Scientist: The target is a NIPSNAP domain-containing protein from Sphingomonadales, possibly just one domain of it. The site spans helices, strands and loops.

Target sequence: MNCKHLLLSVAAAVSAAAMSAPASAQIELYKDYEPSPQVVEMTTVQVDDGQFETYLQGLKSTWIASNEVAKKLGIIKDYHIYWNTAPTVGTFDLVLEIVYPSVEDWAGSKANYMKFLDAYGKANIDKGDETVRSLYNKIREIKATYVMREVIVH

Starting 90-residue minibinder: DDDDDDDDDSVFFVFFLKTPNRQLILFYDPKDNDLFLRDPDGGFAPNFDEEPPDDIDLDDEEDLREFAREVLDEYDLDIDEFTFILFPRR

Folding the sequences together gives this model.
């Protein structure tokens, strides 16, 4: 009377153990998707009427010049300026984009700062700061800064 | 890992500072005790030379808020509101 009960119980237990796998098949971080190690910083800028070319020319001697040095040093991967040619709600005229190789490069470090200072020079850094105070703050508004990671889906 | 001294070293403290006409990013790296303040369109380089007070509790949100305010006051910045996050190093 005992053997048939024991054999059926063992078979049922094995089947139940096999069916104990997670019921959810949802997408999971670091299994099905992950953020890129790179960081994309996007800054949205609204430029006062009539000041677009003035601002862009200022950027050439400050933001662009410094990013060229940072790119040559490998501190940033790339940079871009996008023109919003069909603006909508939350008006802005430009997007300033910087692509960093890592979160640490984006956050900064003393080592990267010292390399940049040596290559770009304190006088040029000071000129950039003065340009922000004396020109940019009078002709533009920073609307937001976004810090993004590309999502890689497998 | 059973190393009990690296929790603060695993993150950056990042403050997004808003006024009507400026947005600044303040970074604090507790690993090296370094601060970086940046204008998004001024160029690539930090523009400060500050260290946090010795008595700051990095686990206390109110201490972090006061720290950010003290940094902003040192640079004569009039900021209406800010937010902060803990940002993973990776």
């Amino acid at each position: 009377m005992n053997c048939k009960h024991l054999l059926l119980s063992v078979a049922a237990a094995v089947s139940a153990a096999a069916m104990s796998a997670p019921a959810s098949a949802q997408i999971e971080l670091y299994k099905d998707y992950e953020p890129s190690p790179q960081v994309v910083e996007m800054t949205t800028v609204q430029v006062d009427d009539g000041q677009f070319e003035t601002y862009l020319q200022g950027l050439k001697s400050t933001w662009i010049a410094s990013n060229e040095v940072a790119k040559k040093l490998g501190i940033i991967k790339d940079y871009h300026i996008y023109w919003n040619t069909a603006p909508t709600v939350g008006t802005f005229d430009l997007v300033l984009e910087i692509v960093y190789p890592s979160v640490e490069d984006w956050a900064g470090s003393k080592a990267n700062y010292m390399k940049f200072l040596d290559a770009y020079g304190k006088a040029n850094i000071d000129k950039g700061d003065e340009t922000v105070r004396s020109l940019y703050n009078k002709i533009r508004e920073i609307k937001a800064t976004y810090v993004m990671r590309e999502v890689i889906v497998h | 890992d059973d190393d009990d001294d690296d929790d603060d070293d695993s993150v950056f403290f990042v403050f997004f500072l808003k006024t009507p006409n400026r947005q600044l990013i303040l970074f604090y790296d507790p690993k090296d005790n370094d601060l970086f303040l940046r204008d998004p369109d001024g160029g690539f380089a930090p523009n400060f030379d500050e260290e946090p007070p010795d008595d700051i509790d990095l686990d206390d949100e109110e201490d972090l808020r006061e720290f950010a305010r003290e940094v902003l006051d040192e640079y004569d910045l009039d900021i209406d509101e800010f937010t902060f996050i803990l940002f993973p190093r990776r």

Colleague: Every structure and outcome here is computed, not measured. The starting binder has no reliable placement on the target.

Scientist: What about mutating the binder's isoleucine 25 to serine, phenylalanine 44 to tyrosine and proline 88 to tryptophan?

Colleague: That variant ranks worse than the start. It still lacks a trustworthy pose, so contacts cannot explain why.

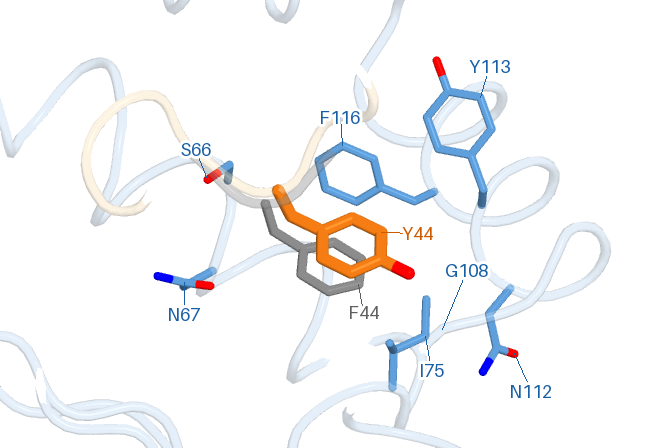
Phenylalanine 44 to tyrosine, old side chain gray and new orange, with target residues including Ser66 and Tyr113 in blue. The close-ups each come from a single predicted structure, whose polar contacts are dashed; the text goes by what most predictions agree on, which may be fewer bonds.

Scientist: And isoleucine 25 to leucine, phenylalanine 44 to proline and arginine 89 to isoleucine?

Colleague: It also ranks worse, with its placement still uncertain. The start stays.

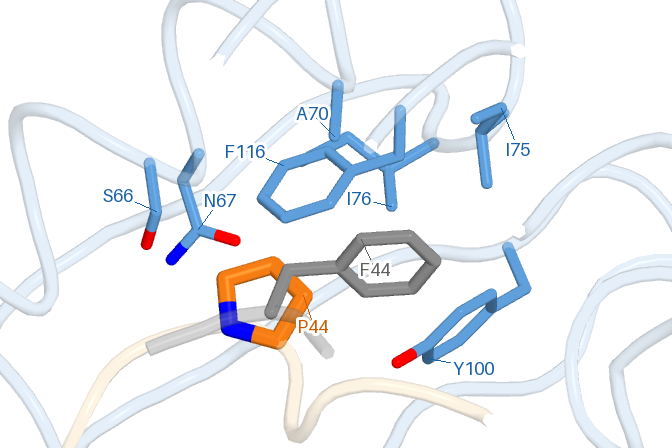
Phenylalanine 44 to proline, with target Ser66, Asn67 and Ala70.

Scientist: Phenylalanine 12 to isoleucine, with phenylalanine 44 to proline?

Colleague: Predicted binding is stronger, making this the best design so far. A credible pose appears: strand residue Ile12 rests against target Ala107, and loop residue Pro44 against target Asn67 and Ala70. Smaller nonpolar side chains may fit more easily.

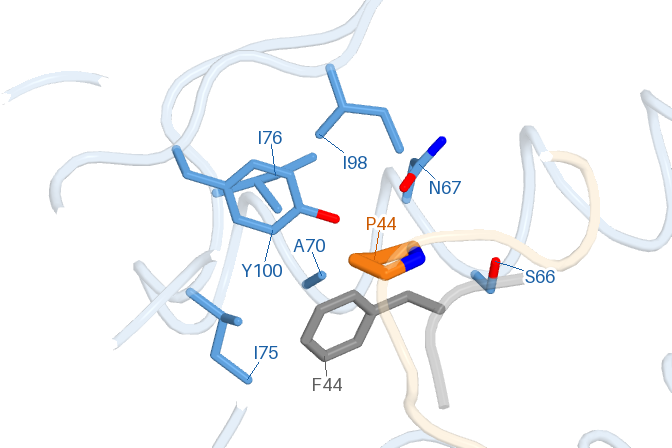
Phenylalanine 44 to proline, with target Asn67, Ala70 and Ile75.

Scientist: Glutamine 23 to tryptophan, proline 40 to glycine and arginine 89 to isoleucine?

Colleague: It ranks far worse and is dropped. The pose becomes unreliable, where the original residues touched target Ile142, Thr43 and Glu104, respectively. Added bulk, a floppier loop or lost charge could each contribute.

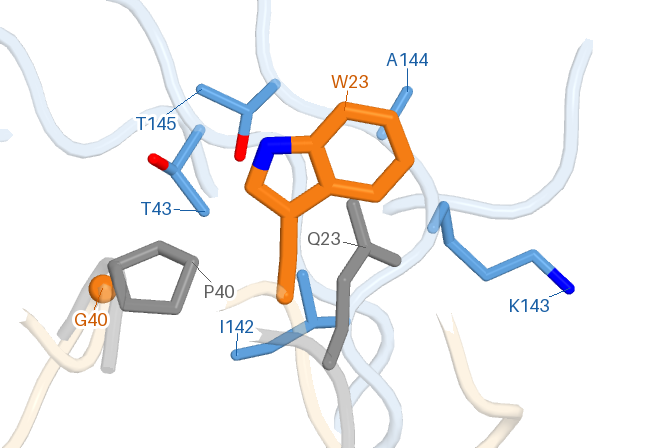
Glutamine 23 to tryptophan and proline 40 to glycine, with target Thr43 and Ile142.

Scientist: Arginine 22 to asparagine, plus glycine 43 to proline?

Colleague: The modelled interaction gets stronger, so both carry forward. Arg22 only grazed target Asn137; Asn22 hydrogen-bonds to target Arg140. Pro43 sits against target Ile125 and Gly128, perhaps stiffening a loop where glycine made little contact. Binder Asn21 also gains a backbone hydrogen bond with target Ile142.

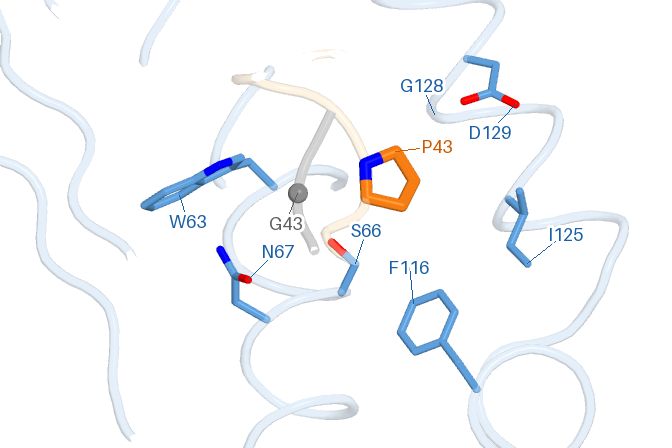
Glycine 43 to proline, with target Trp63, Ile125 and Gly128.

Scientist: Phenylalanine 27 to valine and phenylalanine 36 to glutamine?

Colleague: This ranks better and becomes the best design so far. Both are strand positions. Val27 only brushes target Trp106 and Ala107, where phenylalanine packed. Gln36 trades packing on target Gly108 and Ser109 for a hydrogen bond to Ala107's backbone. Less bulk may let the binder settle differently.

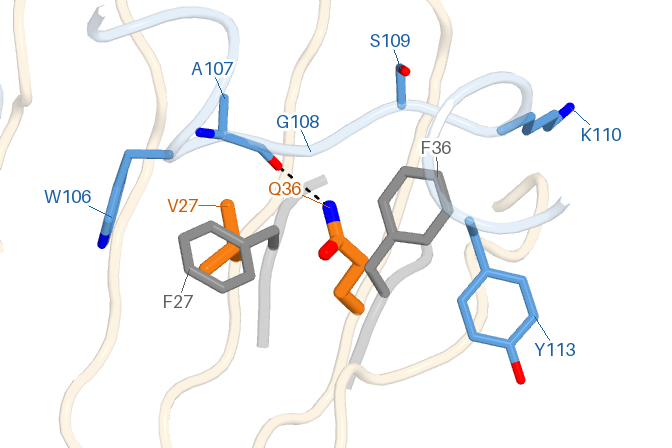
Phenylalanine 27 to valine and phenylalanine 36 to glutamine, with target Trp106 through Lys110.

Scientist: Arginine 38 to lysine, with aspartate 39 to methionine?

Colleague: It is predicted to bind much more weakly, so neither stays. Lys38 keeps arginine's hydrogen bond to the backbone of target Trp106 but loses the one to Ala107. Met39 still touches target Val132 and removes a like-charge pairing with target Asp129, seemingly helpful. Lost hydrogen bonds from binder Asn22 and Gln36 may outweigh that.

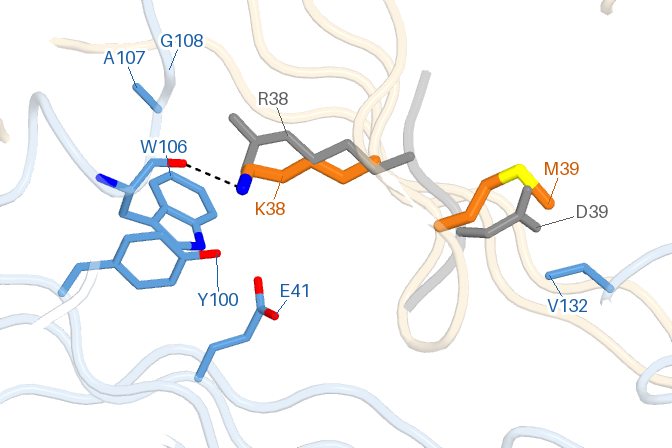
Arginine 38 to lysine and aspartate 39 to methionine, with target Trp106, Ala107 and Val132.

Scientist: Isoleucine 25 to tyrosine, lysine 31 to glutamate and phenylalanine 87 to leucine?

Colleague: Predicted binding is weaker, and we keep the previous best. Tyr25 leaves target Thr145 for Trp106 and a hydrogen bond to Glu41, while Glu31 loses a glancing contact with target Glu104. Leu87 keeps target Val103 and Trp106 but misses Val39 and Val147, perhaps underfilling that hydrophobic patch.

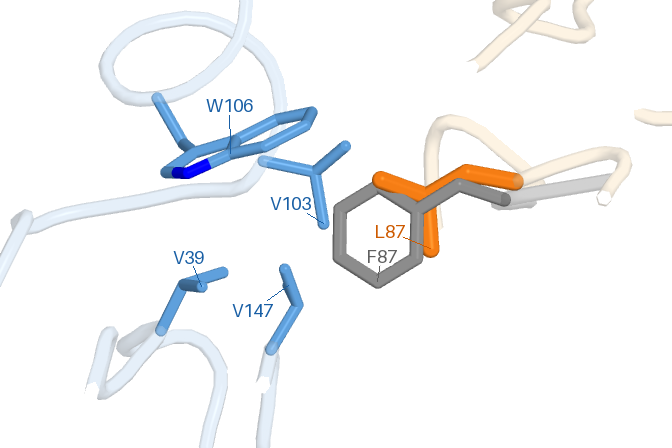
Phenylalanine 87 to leucine, with target Val39, Val103, Trp106 and Val147.

Scientist: Aspartate 39 to methionine, phenylalanine 87 to alanine and arginine 89 to asparagine?

Colleague: That ranks far worse and is set aside. Ala87 loses the hydrophobic patch entirely, and Asn89 gives up a salt bridge with target Glu104. Met39 again touches target Val132. Both methionine variants fare badly, though neither isolates it.

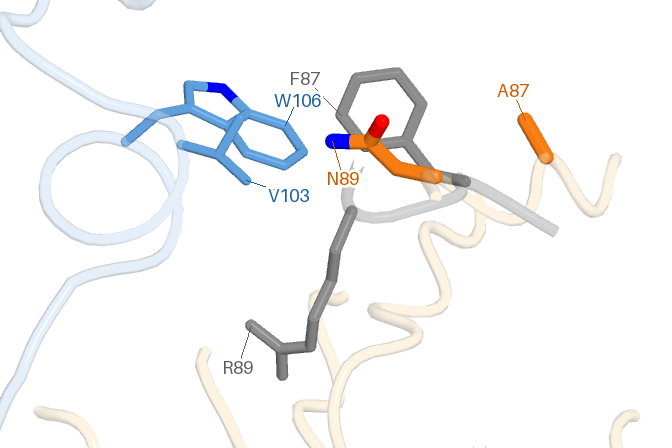
Phenylalanine 87 to alanine and arginine 89 to asparagine, old binder overlaid on the new pose, with target Val103 and Trp106.

Scientist: Arginine 38 to glutamate, asparagine 47 to glutamine and aspartate 49 to serine?

Colleague: These are predicted to diminish binding and are not kept. Glu38 loses arginine's hydrogen bonds to the target backbone and faces target Glu41, probably repelling it. Gln47 loses packing on target Ser109 and Lys110, and Ser49 swaps a salt bridge with that lysine for contact with target Tyr113.

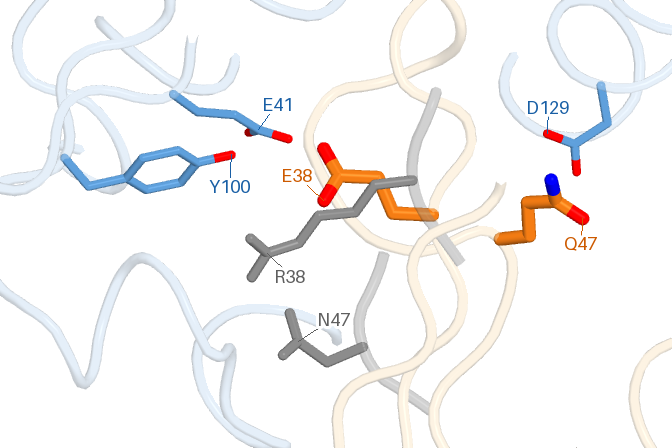
Arginine 38 to glutamate and asparagine 47 to glutamine, old binder overlaid on the new pose, with target Glu41, Tyr100 and Asp129.

Scientist: Glutamine 36 to phenylalanine, alanine 45 to arginine and aspartate 73 to arginine?

Colleague: This is predicted to bind more tightly, and all three carry forward. The restored Phe36 exchanges glutamine's hydrogen bond for packing on target Gly108, Ser109 and Tyr113, so glutamine may not have driven the earlier gain. Where alanine hardly reached the target, Arg45 forms a salt bridge with its Asp129, despite its nearby Arg133. Helix position 73 makes no lasting contact either way.

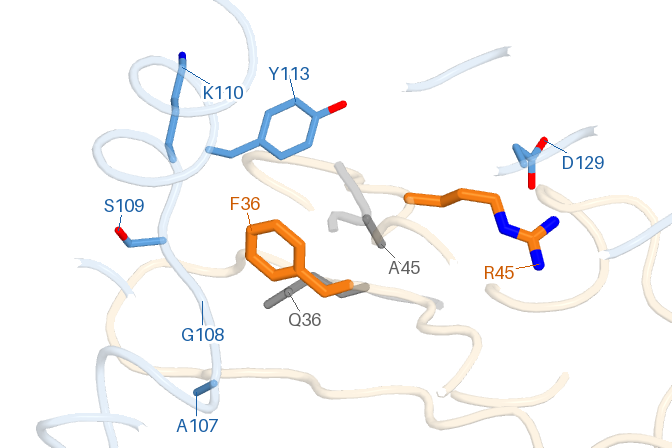
Glutamine 36 to phenylalanine and alanine 45 to arginine, with target Gly108, Tyr113 and Asp129.

Scientist: Proline 46 to leucine and alanine 68 to valine?

Colleague: The modelled interaction gets weaker, so both are dropped. Pro46 lay against target Tyr113, which leucine only skims; proline rings often pair well with aromatics. Position 68 stays off the interface, while binder Arg38 loses hydrogen bonds to target Tyr100 and Trp106.

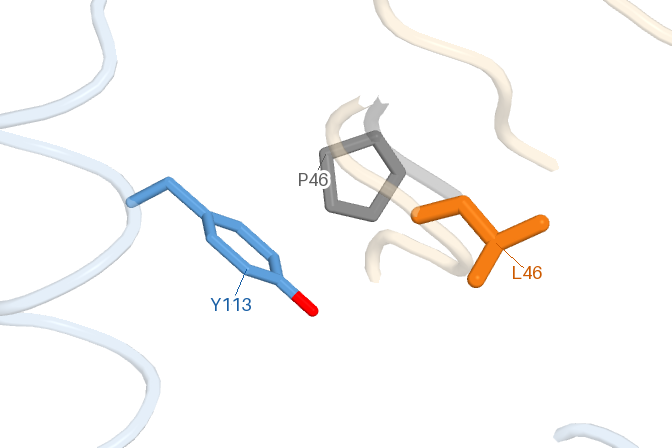
Proline 46 to leucine, with target Tyr113.

Scientist: Asparagine 21 to glycine, with arginine 89 to isoleucine?

Colleague: It ranks far worse and is discarded. No dependable pose remains. Loop residue Asn21 hydrogen-bonded with target Asn137, Arg140 and Ile142, and glycine may loosen that anchor. Arg89 made only light contact, yet every variant with Ile89 lacks a reliable pose, so either could be responsible.

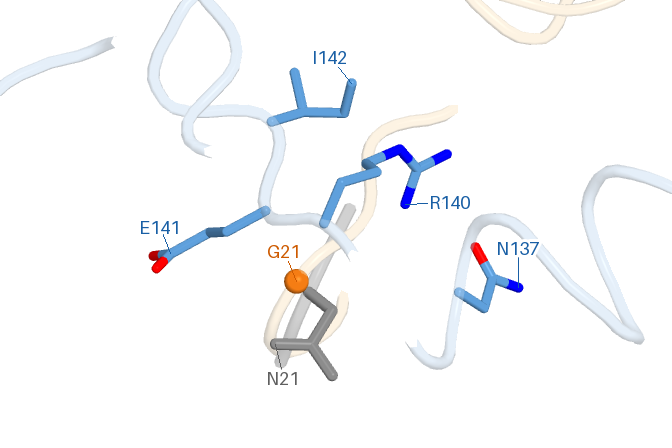
Asparagine 21 to glycine, with target Asn137, Arg140 and Ile142.

Scientist: Arginine 38 to lysine and glycine 42 to leucine?

Colleague: This ranks worse, leaving the best design so far unchanged. Lys38 preserves arginine's contacts. Leu42 packs on target Gly128 and Val132, more contact than glycine made, but binder Asp39 and Pro43 lose target Val132 and Ile125, respectively. The bulk may displace the loop.

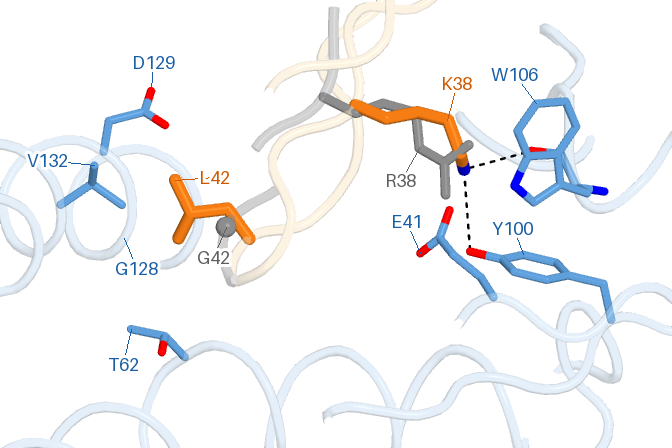
Arginine 38 to lysine and glycine 42 to leucine, with target Glu41, Gly128 and Val132.

Scientist: Isoleucine 25 to leucine, with arginine 38 to lysine?

Colleague: The pair is predicted to boost binding and is kept. Lys38 retains the salt bridge to target Glu41 and hydrogen bonds to target Tyr100 and Trp106. Leu25 touches target Thr145 more lightly than isoleucine did, while binder Gln23 shifts its hydrogen bonding from the backbone of Thr145 to target Ile142 and Lys143. The contacts don't clearly explain the gain.

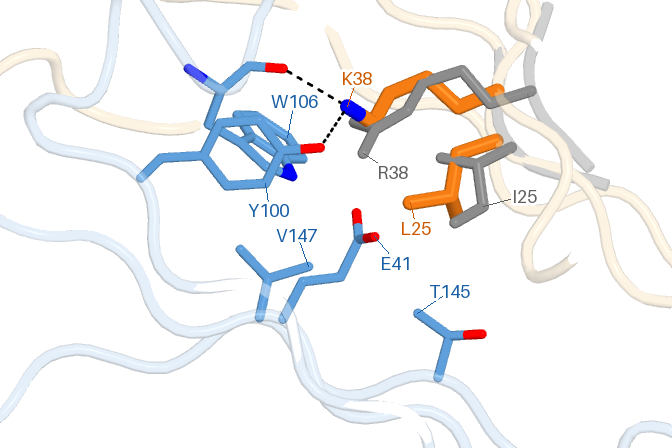
Isoleucine 25 to leucine and arginine 38 to lysine, with target Glu41, Trp106 and Thr145.

Scientist: Which design is best overall?

Colleague: That one, ranking far better than the start, with a confidently predicted interface: DDDDDDDDDSVIFVFFLKTPNNQLLLVYDPKDNDLFLKDPDGPPRPNFDEEPPDDIDLDDEEDLREFAREVLREYDLDIDEFTFILFPRR

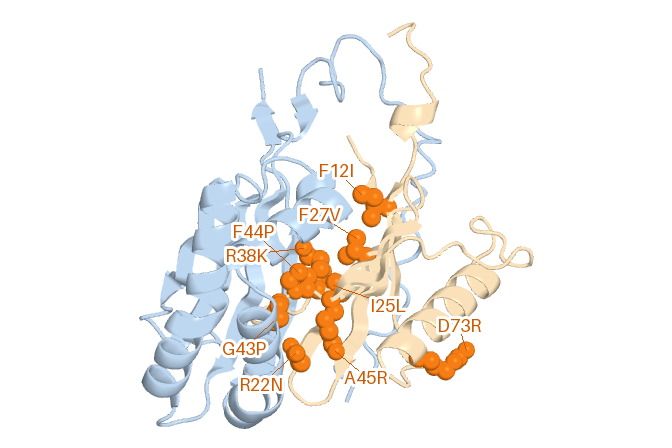
The final complex, target pale blue and binder pale orange, with side chains differing from the start as orange spheres.

Scientist: So what does this target want?

Colleague: The predictions favor nonpolar cover around its Trp106 and Ala107, from binder Ile12, Val14, Val27 and aromatic Phe87, with binder Phe36, Pro46 and Phe48 against its Tyr113. They favor a positive side chain at binder 38 facing target Glu41, and polar Asn21 and Gln23 bonding to the target backbone around Ile142. The binder's loop fits with Pro40, small Gly42, Pro43 and acidic Asp41, which pairs with target Arg140.

Since mutations came in groups, the cautions are inferences: avoid shrinking binder 87, acid at 38, bulk at 23 or 42, glycine at 21 or 40, methionine at 39 and isoleucine at 89.